The target is a bacterial thioesterase. Its binding site combines hydrophobic helices fringed with arginines, a strand with accessible backbone, and neighbouring loops.

Target sequence: MNLYFRLFWLLLTRRLRPALPLMGESRVQMRVWPNDLDFNFHMNNGRYLTLLDLGRLDLMLRTKLWGLVRRKRWMPVVASVNARFRRALNPFQSFTMVTRTLGWDEKFIYLEQRFLDGQDRLMFHAIVKAALVGPGGTVPTDEIMAAMDEPMVSPVLPDAVQAWAAAERALADSVAAG

The starting design, a 63-residue helical minibinder: MKTEEEIKESIKKMEKLFVKLMSMLVEYMEKNDGDESEILIVELLIAFLYLIFQKYYQYKYFN

Predicted complex (target, then binder):
């Protein structure tokens, strides 16, 4: 229900929100509403993932990536999410969703997304492995950077992200083999 | 096997549909004289297209 209203609000307020560099940090203020809750009166675990889409959209809308993906007709797609539920969000609780790009490898872009309470306590943490997809398939990240007005070299990915990426590759190889 | 082929063809059609719809909306936006209300509505439609079509692309490329 309120997902579409949240999207409308993001777009309506977009002109009041500053542009971000590609490595900038998107911050979106949110509140837990009744339609977000499960039967335990805490935010539904699936709803966290739905809200994450809005955070990444806000980041894209406010960076030069927005113009690029529209021109190229590239589709941002989530390949994997590593999520940790630290503290339950209560009815009507306000929180900040923070989204930033951590870096990229040859194929994938890695983002960090966090939900913080009013005291900056971590309520939810995710690492998102994403890609851009075009007519020829997954767009290599060097092609993405070459198409940017200000191309960048990826920061070194955090050790935990590199370990997770390696585990994901090993899992994919096991499924393909068997 | 035939079911898998039908799924692959449907996803290919959805990708073509996404590109066609995006092209129409982007071209419409580029031709407008800057009516702020129309630009906001078109941007909303484009954002909806990204959110709706993401799942079909995810199935194809990361299934």
């Amino acid at each position: 229900m309120n997902l579409y209203f949240r999207l409308f609000w993001l777009l309506l307020t977009r002109r009041l929100r500053p542009a971000l560099p590609l490595m900038g940090e998107s911050r979106v203020q949110m509140r837990v509403w009744p339609n977000d809750l499960d039967f335990n009166f805490h935010m539904n675990n699936g709803r966290y993932l739905t809200l994450l889409d809005l955070g990444r959209l806000d980041l894209m809308l406010r960076t030069k990536l927005w113009g690029l993906v529209r021109r190229k007709r590239w589709m941002p797609v989530v390949a994997s999410v590593n999520a940790r539920f630290r503290r339950a969000l209560n009815p009507f609780q306000s929180f900040t969703m923070v989204t930033r790009t951590l870096g990229w490898d040859e194929k994938f872009i890695y983002l960090e997304q966090r939900f913080l309470d009013g005291q900056d306590r971590l309520m939810f943490h995710a690492i998102v492995k994403a890609a851009l997809v075009g007519p020829g398939g997954t767009v290599p990240t060097d092609e993405i950077m070459a198409a940017m007005d200000e191309p960048m070299v990826s920061p070194v990915l955090p050790d935990a992200v590199q370990a997770w990426a390696a585990a994901e590759r090993a899992l994919a190889d096991s499924v393909a083999a068997g | 096997m035939k079911t898998e082929e039908e799924i692959k063809e449907s996803i290919k059609k959805m990708e073509k549909l996404f590109v066609k719809l995006m092209s129409m909306l982007v071209e419409y936006m580029e031709k407008n004289d800057g009516d702020e209300s129309e630009i906001l509505i078109v941007e909303l439609l484009i954002a909806f297209l990204y959110l709706i079509f993401q799942k079909y692309y995810q199935y194809k490329y990361f299934n």

Every structure and binding effect here is a computational prediction, not a measurement. Each mutant is compared with the baseline, the best design so far. Residues belong to the binder unless marked as the target's.

Q: What is the predicted effect of lysine in place of Leu44 and phenylalanine in place of Gln58?

A: Negative. In the baseline, Leu44 nestles against target Leu7, Phe8 and Leu11, while Gln58 hydrogen-bonds to the backbone of target Val78. The mutant cannot be placed reliably. Burying a charge and removing a polar group could both contribute.

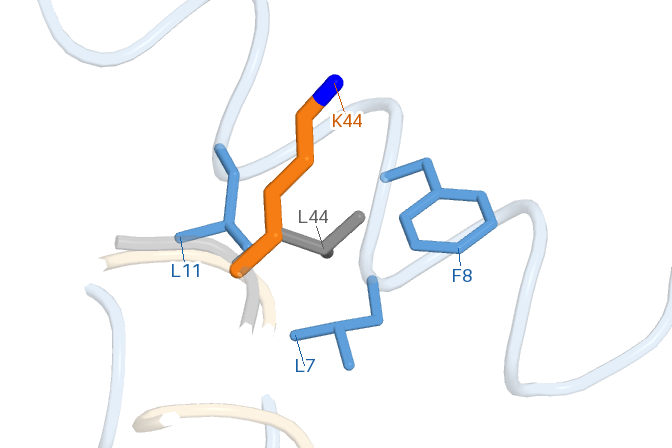
Lysine (orange, new) in place of Leu44 (gray, old), beside target Leu7, Phe8 and Leu11 (blue). Only one of the repeated predictions is pictured each time, with dashes for its possible hydrogen bonds; the description keeps to bonds found in a majority of the models.

Q: For tighter binding, is a mutant with tyrosine in place of Phe18 and aspartate in place of Glu43 worth synthesizing?

A: Likely yes: predicted binding is far better, and both changes enter the baseline. On the first helix, Tyr18 keeps the contact with target Met75 and adds a hydrogen bond to the backbone of target Trp74. On the second, the shorter Asp43 retains the salt bridge to target Arg14, adds one to target Arg70 and hydrogen-bonds to target Trp66. Either change could drive the gain.

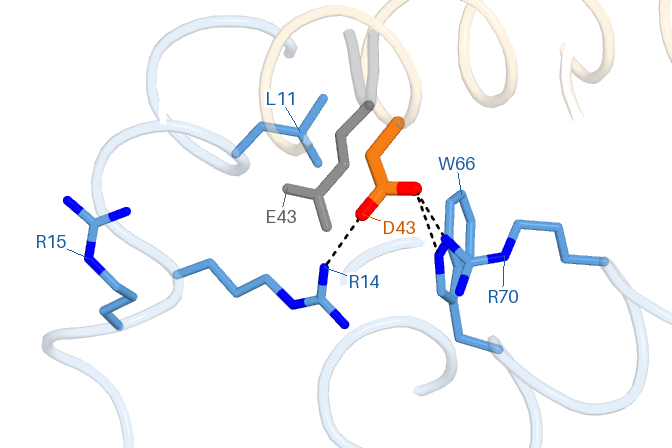
Aspartate in place of Glu43, with target Arg14, Trp66 and Arg70.

Q: What happens with lysine in place of Glu15 and glutamate in place of both Met29 and Gln58?

A: Predicted binding gets much weaker. Position 15 makes no lasting contact, Glu29 gains a salt bridge to target Arg70, and Glu58 keeps glutamine's contacts. Losses elsewhere may matter more: Leu44 leaves target Leu7, Leu51 leaves target Asp53, and Gln54 loses its hydrogen bond to target Val78.

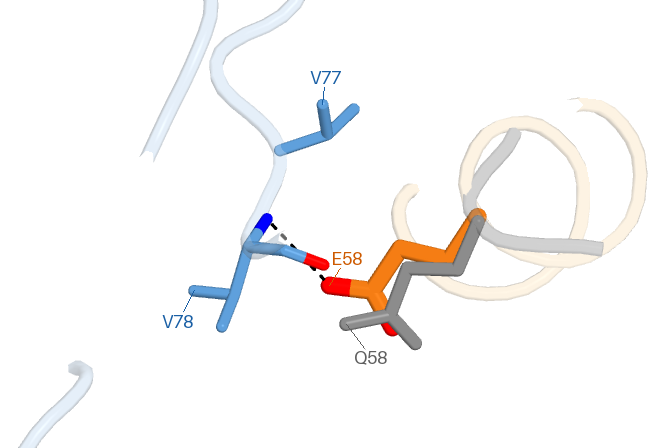
Glutamate in place of Gln58, with target Val77 and Val78.

Q: What is the predicted effect of isoleucine in place of Tyr50 and glutamate in place of Gln58?

A: Neutral, so the baseline stays. The smaller Ile50 still touches target Trp66 and Pro76 but gives up target Met60 and Met75. Glu58 keeps the bond to target Val78. New contacts, including Met29 against target Arg70, may offset the losses.

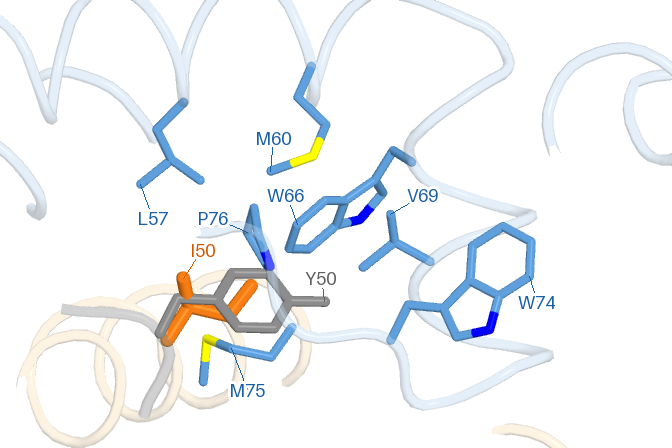
Isoleucine in place of Tyr50, among target Met60, Trp66, Met75 and Pro76.

Q: Is a mutant with alanine in place of Phe53 and leucine in place of Phe62 worth making?

A: No, it is predicted to bind far worse, and its position on the target is uncertain. Phe53 only grazes target Met75, whereas Phe62, in the terminal loop, rests on target Val77, Ala79, Phe108 and Ala131. Removing both rings may cost packing or binder stability.

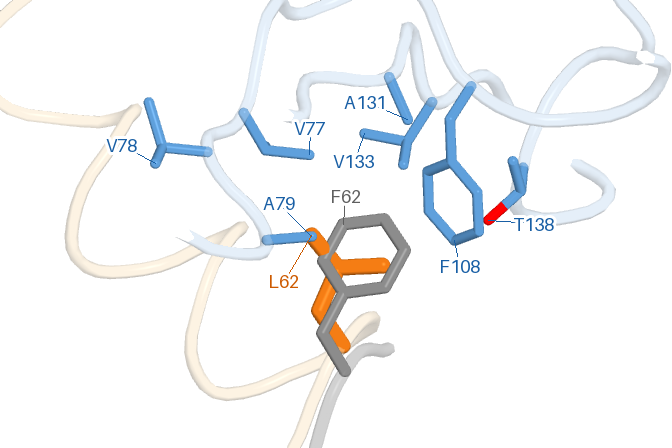
Leucine in place of Phe62, near target Val77, Ala79, Phe108 and Ala131.

Q: What happens with lysine in place of Ile52, glycine in place of Gln54 and tyrosine in place of Phe62?

A: Predicted binding improves, and all three are carried forward. Lys52 hydrogen-bonds to target Tyr4, where isoleucine has no steady partner. Tyr62 preserves the ring's packing and adds a hydrogen bond to target Thr138. Gly54 gives up glutamine's bond to target Val78, a loss the combination apparently absorbs.

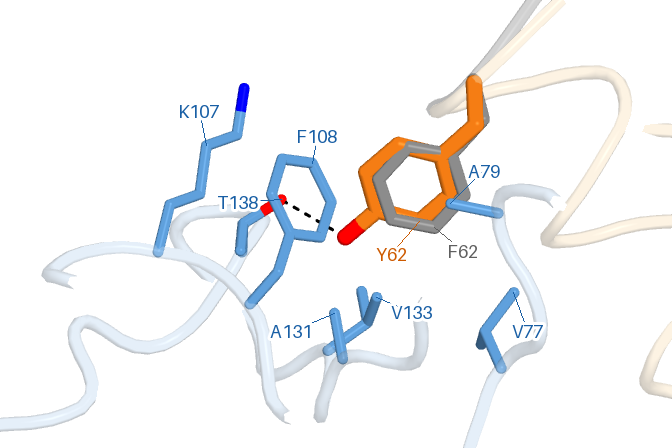
Tyrosine in place of Phe62, near target Phe108, Val133 and Thr138.

Q: What is the computed effect of phenylalanine in place of Leu40 and methionine in place of Ile46?

A: Negative. Phe40 keeps leucine's contacts with target Leu11 and Leu12 and also reaches target Phe8. Met46, like isoleucine, lies against target Trp66 and Arg70. These contacts do not explain the decline.

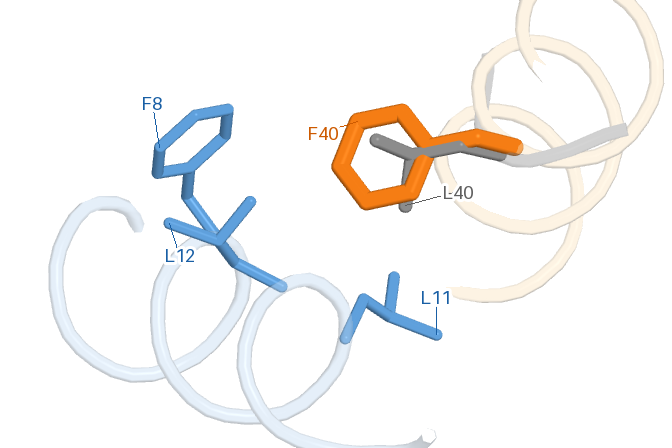
Phenylalanine in place of Leu40, with target Phe8, Leu11 and Leu12.

Q: Is it worth synthesizing a mutant with leucine in place of Tyr18, glutamate in place of Met22 and tryptophan in place of Ala47?

A: No, expected binding is far worse, and no dependable complex emerges. Ala47 sits against target Leu7 and Leu57, where tryptophan may not fit. The other changes could disturb packing on target Met75 and Arg73.

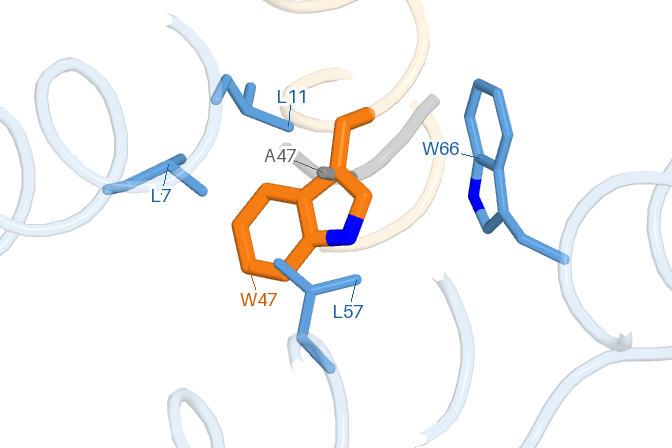
Tryptophan in place of Ala47, near target Leu7, Leu57 and Trp66.

Q: What happens with glutamate in place of Asp43, leucine in place of Ala47 and asparagine in place of Tyr62?

A: Modelled binding weakens sharply. Without a trustworthy structure, the reasons are inferred: glutamate may upset Asp43's polar network, leucine may crowd target Leu7 and Leu57, and asparagine has no ring to cover target Phe108.

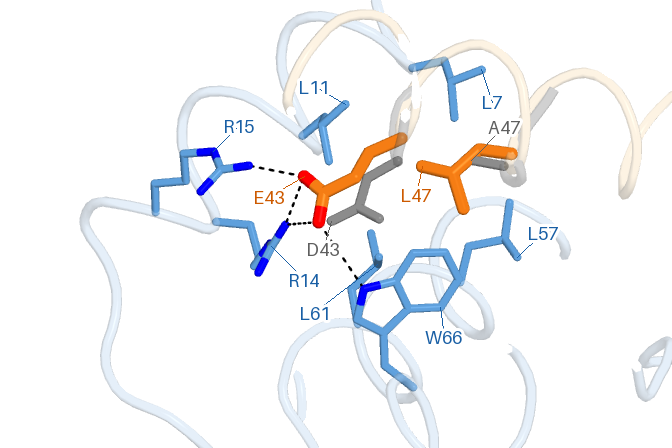
Glutamate in place of Asp43 and leucine in place of Ala47, near target Leu7, Arg14, Leu57 and Trp66.

Q: What is the predicted effect of glutamine in place of Glu36, methionine in place of Leu51 and aspartate in place of Lys52?

A: Strongly negative. Position 36 trades its salt bridge with target Arg15 for a hydrogen bond. Met51 leaves target Asp53 for target Leu3 and Leu54, while Asp52 still bonds to target Tyr4. Glu30 also loses its bridge to target Arg73, so poorer charge pairing may contribute.

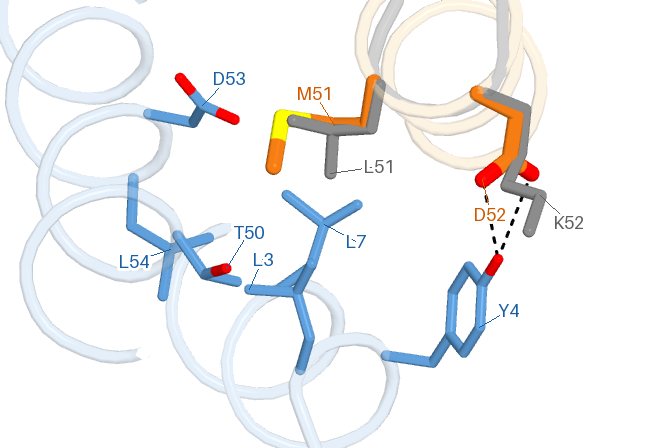
Methionine in place of Leu51 and aspartate in place of Lys52, near target Leu3, Tyr4, Asp53 and Leu54.

Q: Is a mutant with methionine in place of Tyr18, glutamate in place of Asp43 and arginine in place of Ala47 worth making?

A: No, it is predicted to bind far worse and finds no convincing fit. Arginine would push bulk and charge toward target Leu7 and Leu57. Tyr18's packing on target Met75 and Asp43's bonds may suffer too.

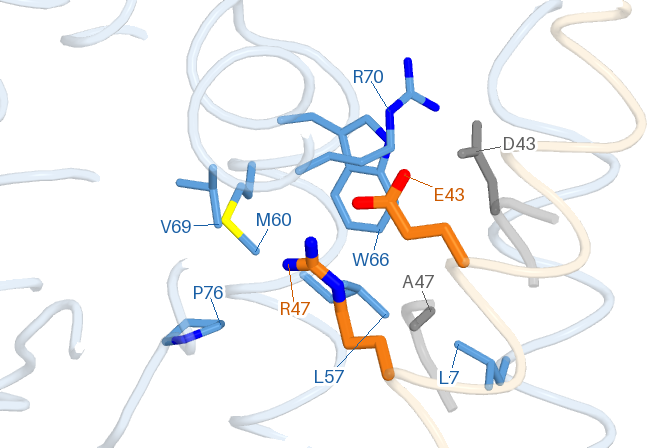
Arginine in place of Ala47 and glutamate in place of Asp43, overlaid on the baseline's pose near target Leu7, Leu57, Trp66 and Arg70.

Q: What happens with tyrosine in place of Asp43, leucine in place of Phe48 and asparagine in place of Tyr50?

A: Predicted binding falls steeply, leaving the bound arrangement unclear. The mutant removes the charge paired with target Arg14 and Arg70, the ring against target Tyr4, and the ring among target Met60, Trp66, Met75 and Pro76. Any of these could matter.

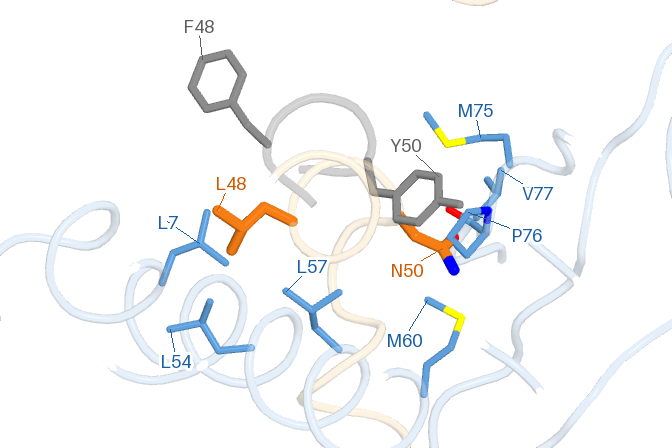
Asparagine in place of Tyr50 and leucine in place of Phe48, overlaid on the baseline's pose near target Leu7, Met60, Met75 and Pro76.

Q: What is the modelled effect of asparagine in place of Glu27 and isoleucine in place of both Tyr50 and Lys52?

A: Negative. Asn27 gains a hydrogen bond to target Arg73, but Glu30 loses its salt bridge there. Ile50 exchanges target Met60 for target Leu57, and Ile52 cannot keep lysine's bond to target Tyr4. Since Ile50 also appears in a neutral mutant, the polar losses may be responsible.

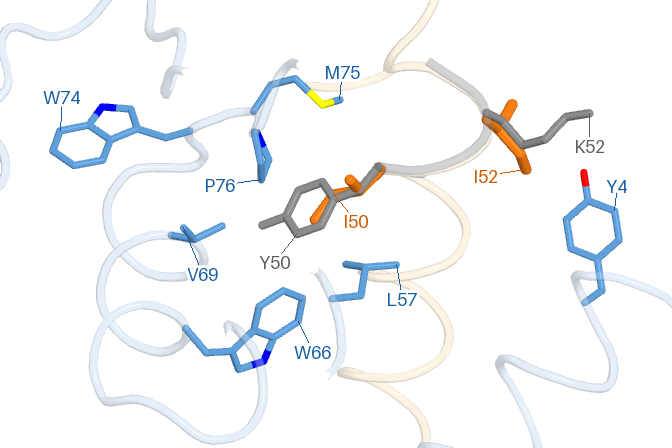
Isoleucine in place of Tyr50 and Lys52, near target Tyr4, Leu57, Trp66 and Met75.

Q: Is a mutant with threonine in place of Ile46 and isoleucine in place of Tyr61 worth synthesizing?

A: Likely yes: predicted binding improves, and both changes join the baseline. Thr46 keeps the packing on target Trp66 and Arg70 and adds a hydrogen bond to that arginine. Whereas Tyr61 lies on target Val133 and Gly137, Ile61 settles against target Val77, Ala79 and Phe108, its backbone bonding to target Lys107 and Thr138. Their contributions cannot be separated.

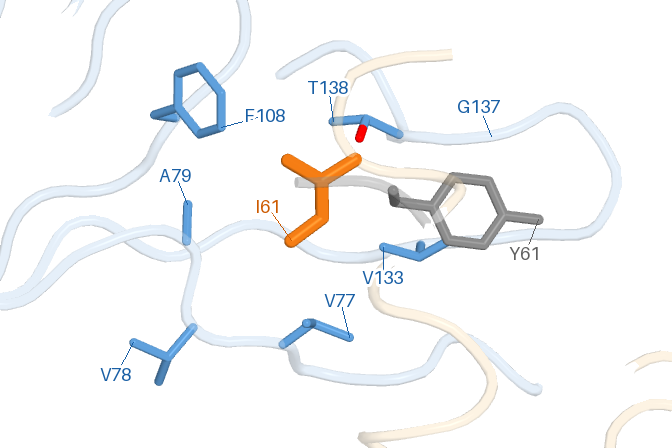
Isoleucine in place of Tyr61, near target Val77, Ala79, Phe108 and Thr138.

Q: What happens with lysine in place of Glu15 and glutamate in place of Gln58?

A: Computed binding gets much weaker, and the mutant has no reliable placement. Glu15 lacks a steady target partner, while Gln58 bonds to the backbone of target Val78. Glutamate's side chain cannot donate a hydrogen bond, which may matter here, although earlier mutants with Glu58 keep a bond there.

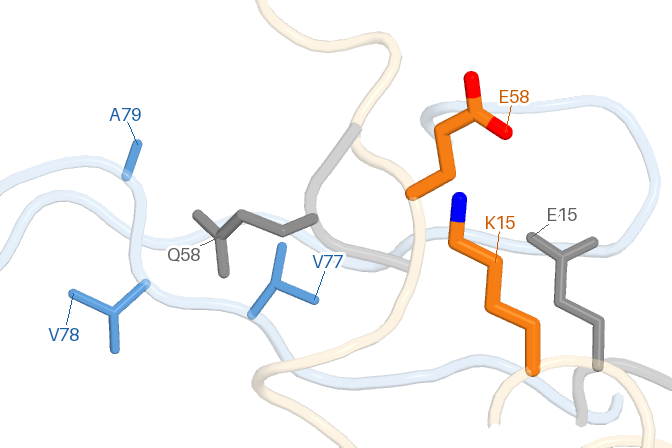
Glutamate in place of Gln58 and lysine in place of Glu15, with target Val77, Val78 and Ala79.

Q: What is the predicted effect of valine in place of Met14 and glutamate in place of Gln58?

A: Strongly negative. Neither residue at position 14 steadily touches the target. Glu58 loses the bond to target Val78 and merely brushes the strand. That is a plausible cause, though valine might also weaken the first helix.

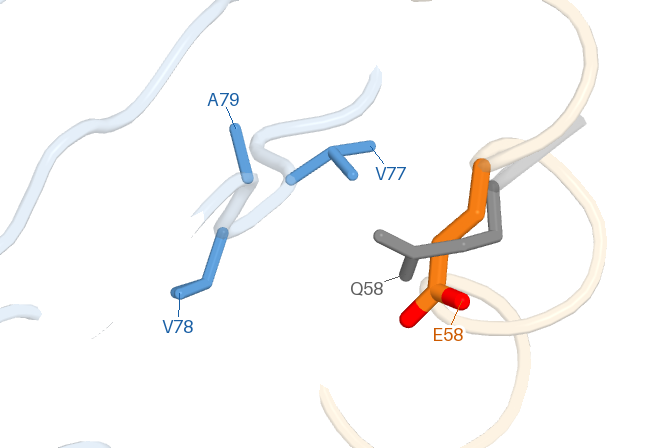
Glutamate in place of Gln58, beside target Val77, Val78 and Ala79.

The best design overall carries Tyr18, Asp43, Thr46, Lys52, Gly54, Ile61 and Tyr62. It is predicted to bind far better than the start, with a confidently modelled interface.

Its sequence: MKTEEEIKESIKKMEKLYVKLMSMLVEYMEKNDGDESEILIVDLLTAFLYLKFGKYYQYKIYN

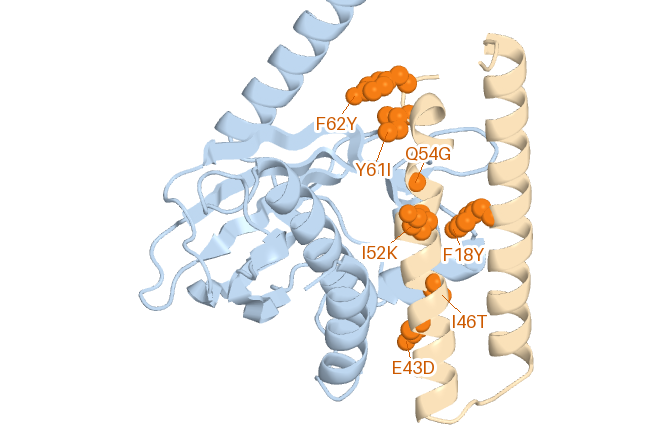
The final complex, with the target pale blue, the binder pale orange and the changed side chains as orange spheres.

The predictions favor a hydrophobic second helix, with Leu40, Leu44, Phe48 and Leu51 against the target's helices, a small Ala47, and Tyr50 beside target Trp66 and Met75. Near the binder's end, they favor Ile61 and an aromatic residue at 62 against target Phe108. Around this core, they favor polar partners: Asp43 and Thr46 for target Arg70, Lys52 for target Tyr4, and Tyr18 and Gln58 for the target's backbone.

They disfavor mutants with bulk at 47, charge at 44 or no ring at 62, and usually those with glutamate at 58. Because every mutant combines changes, these preferences at individual positions remain inferences.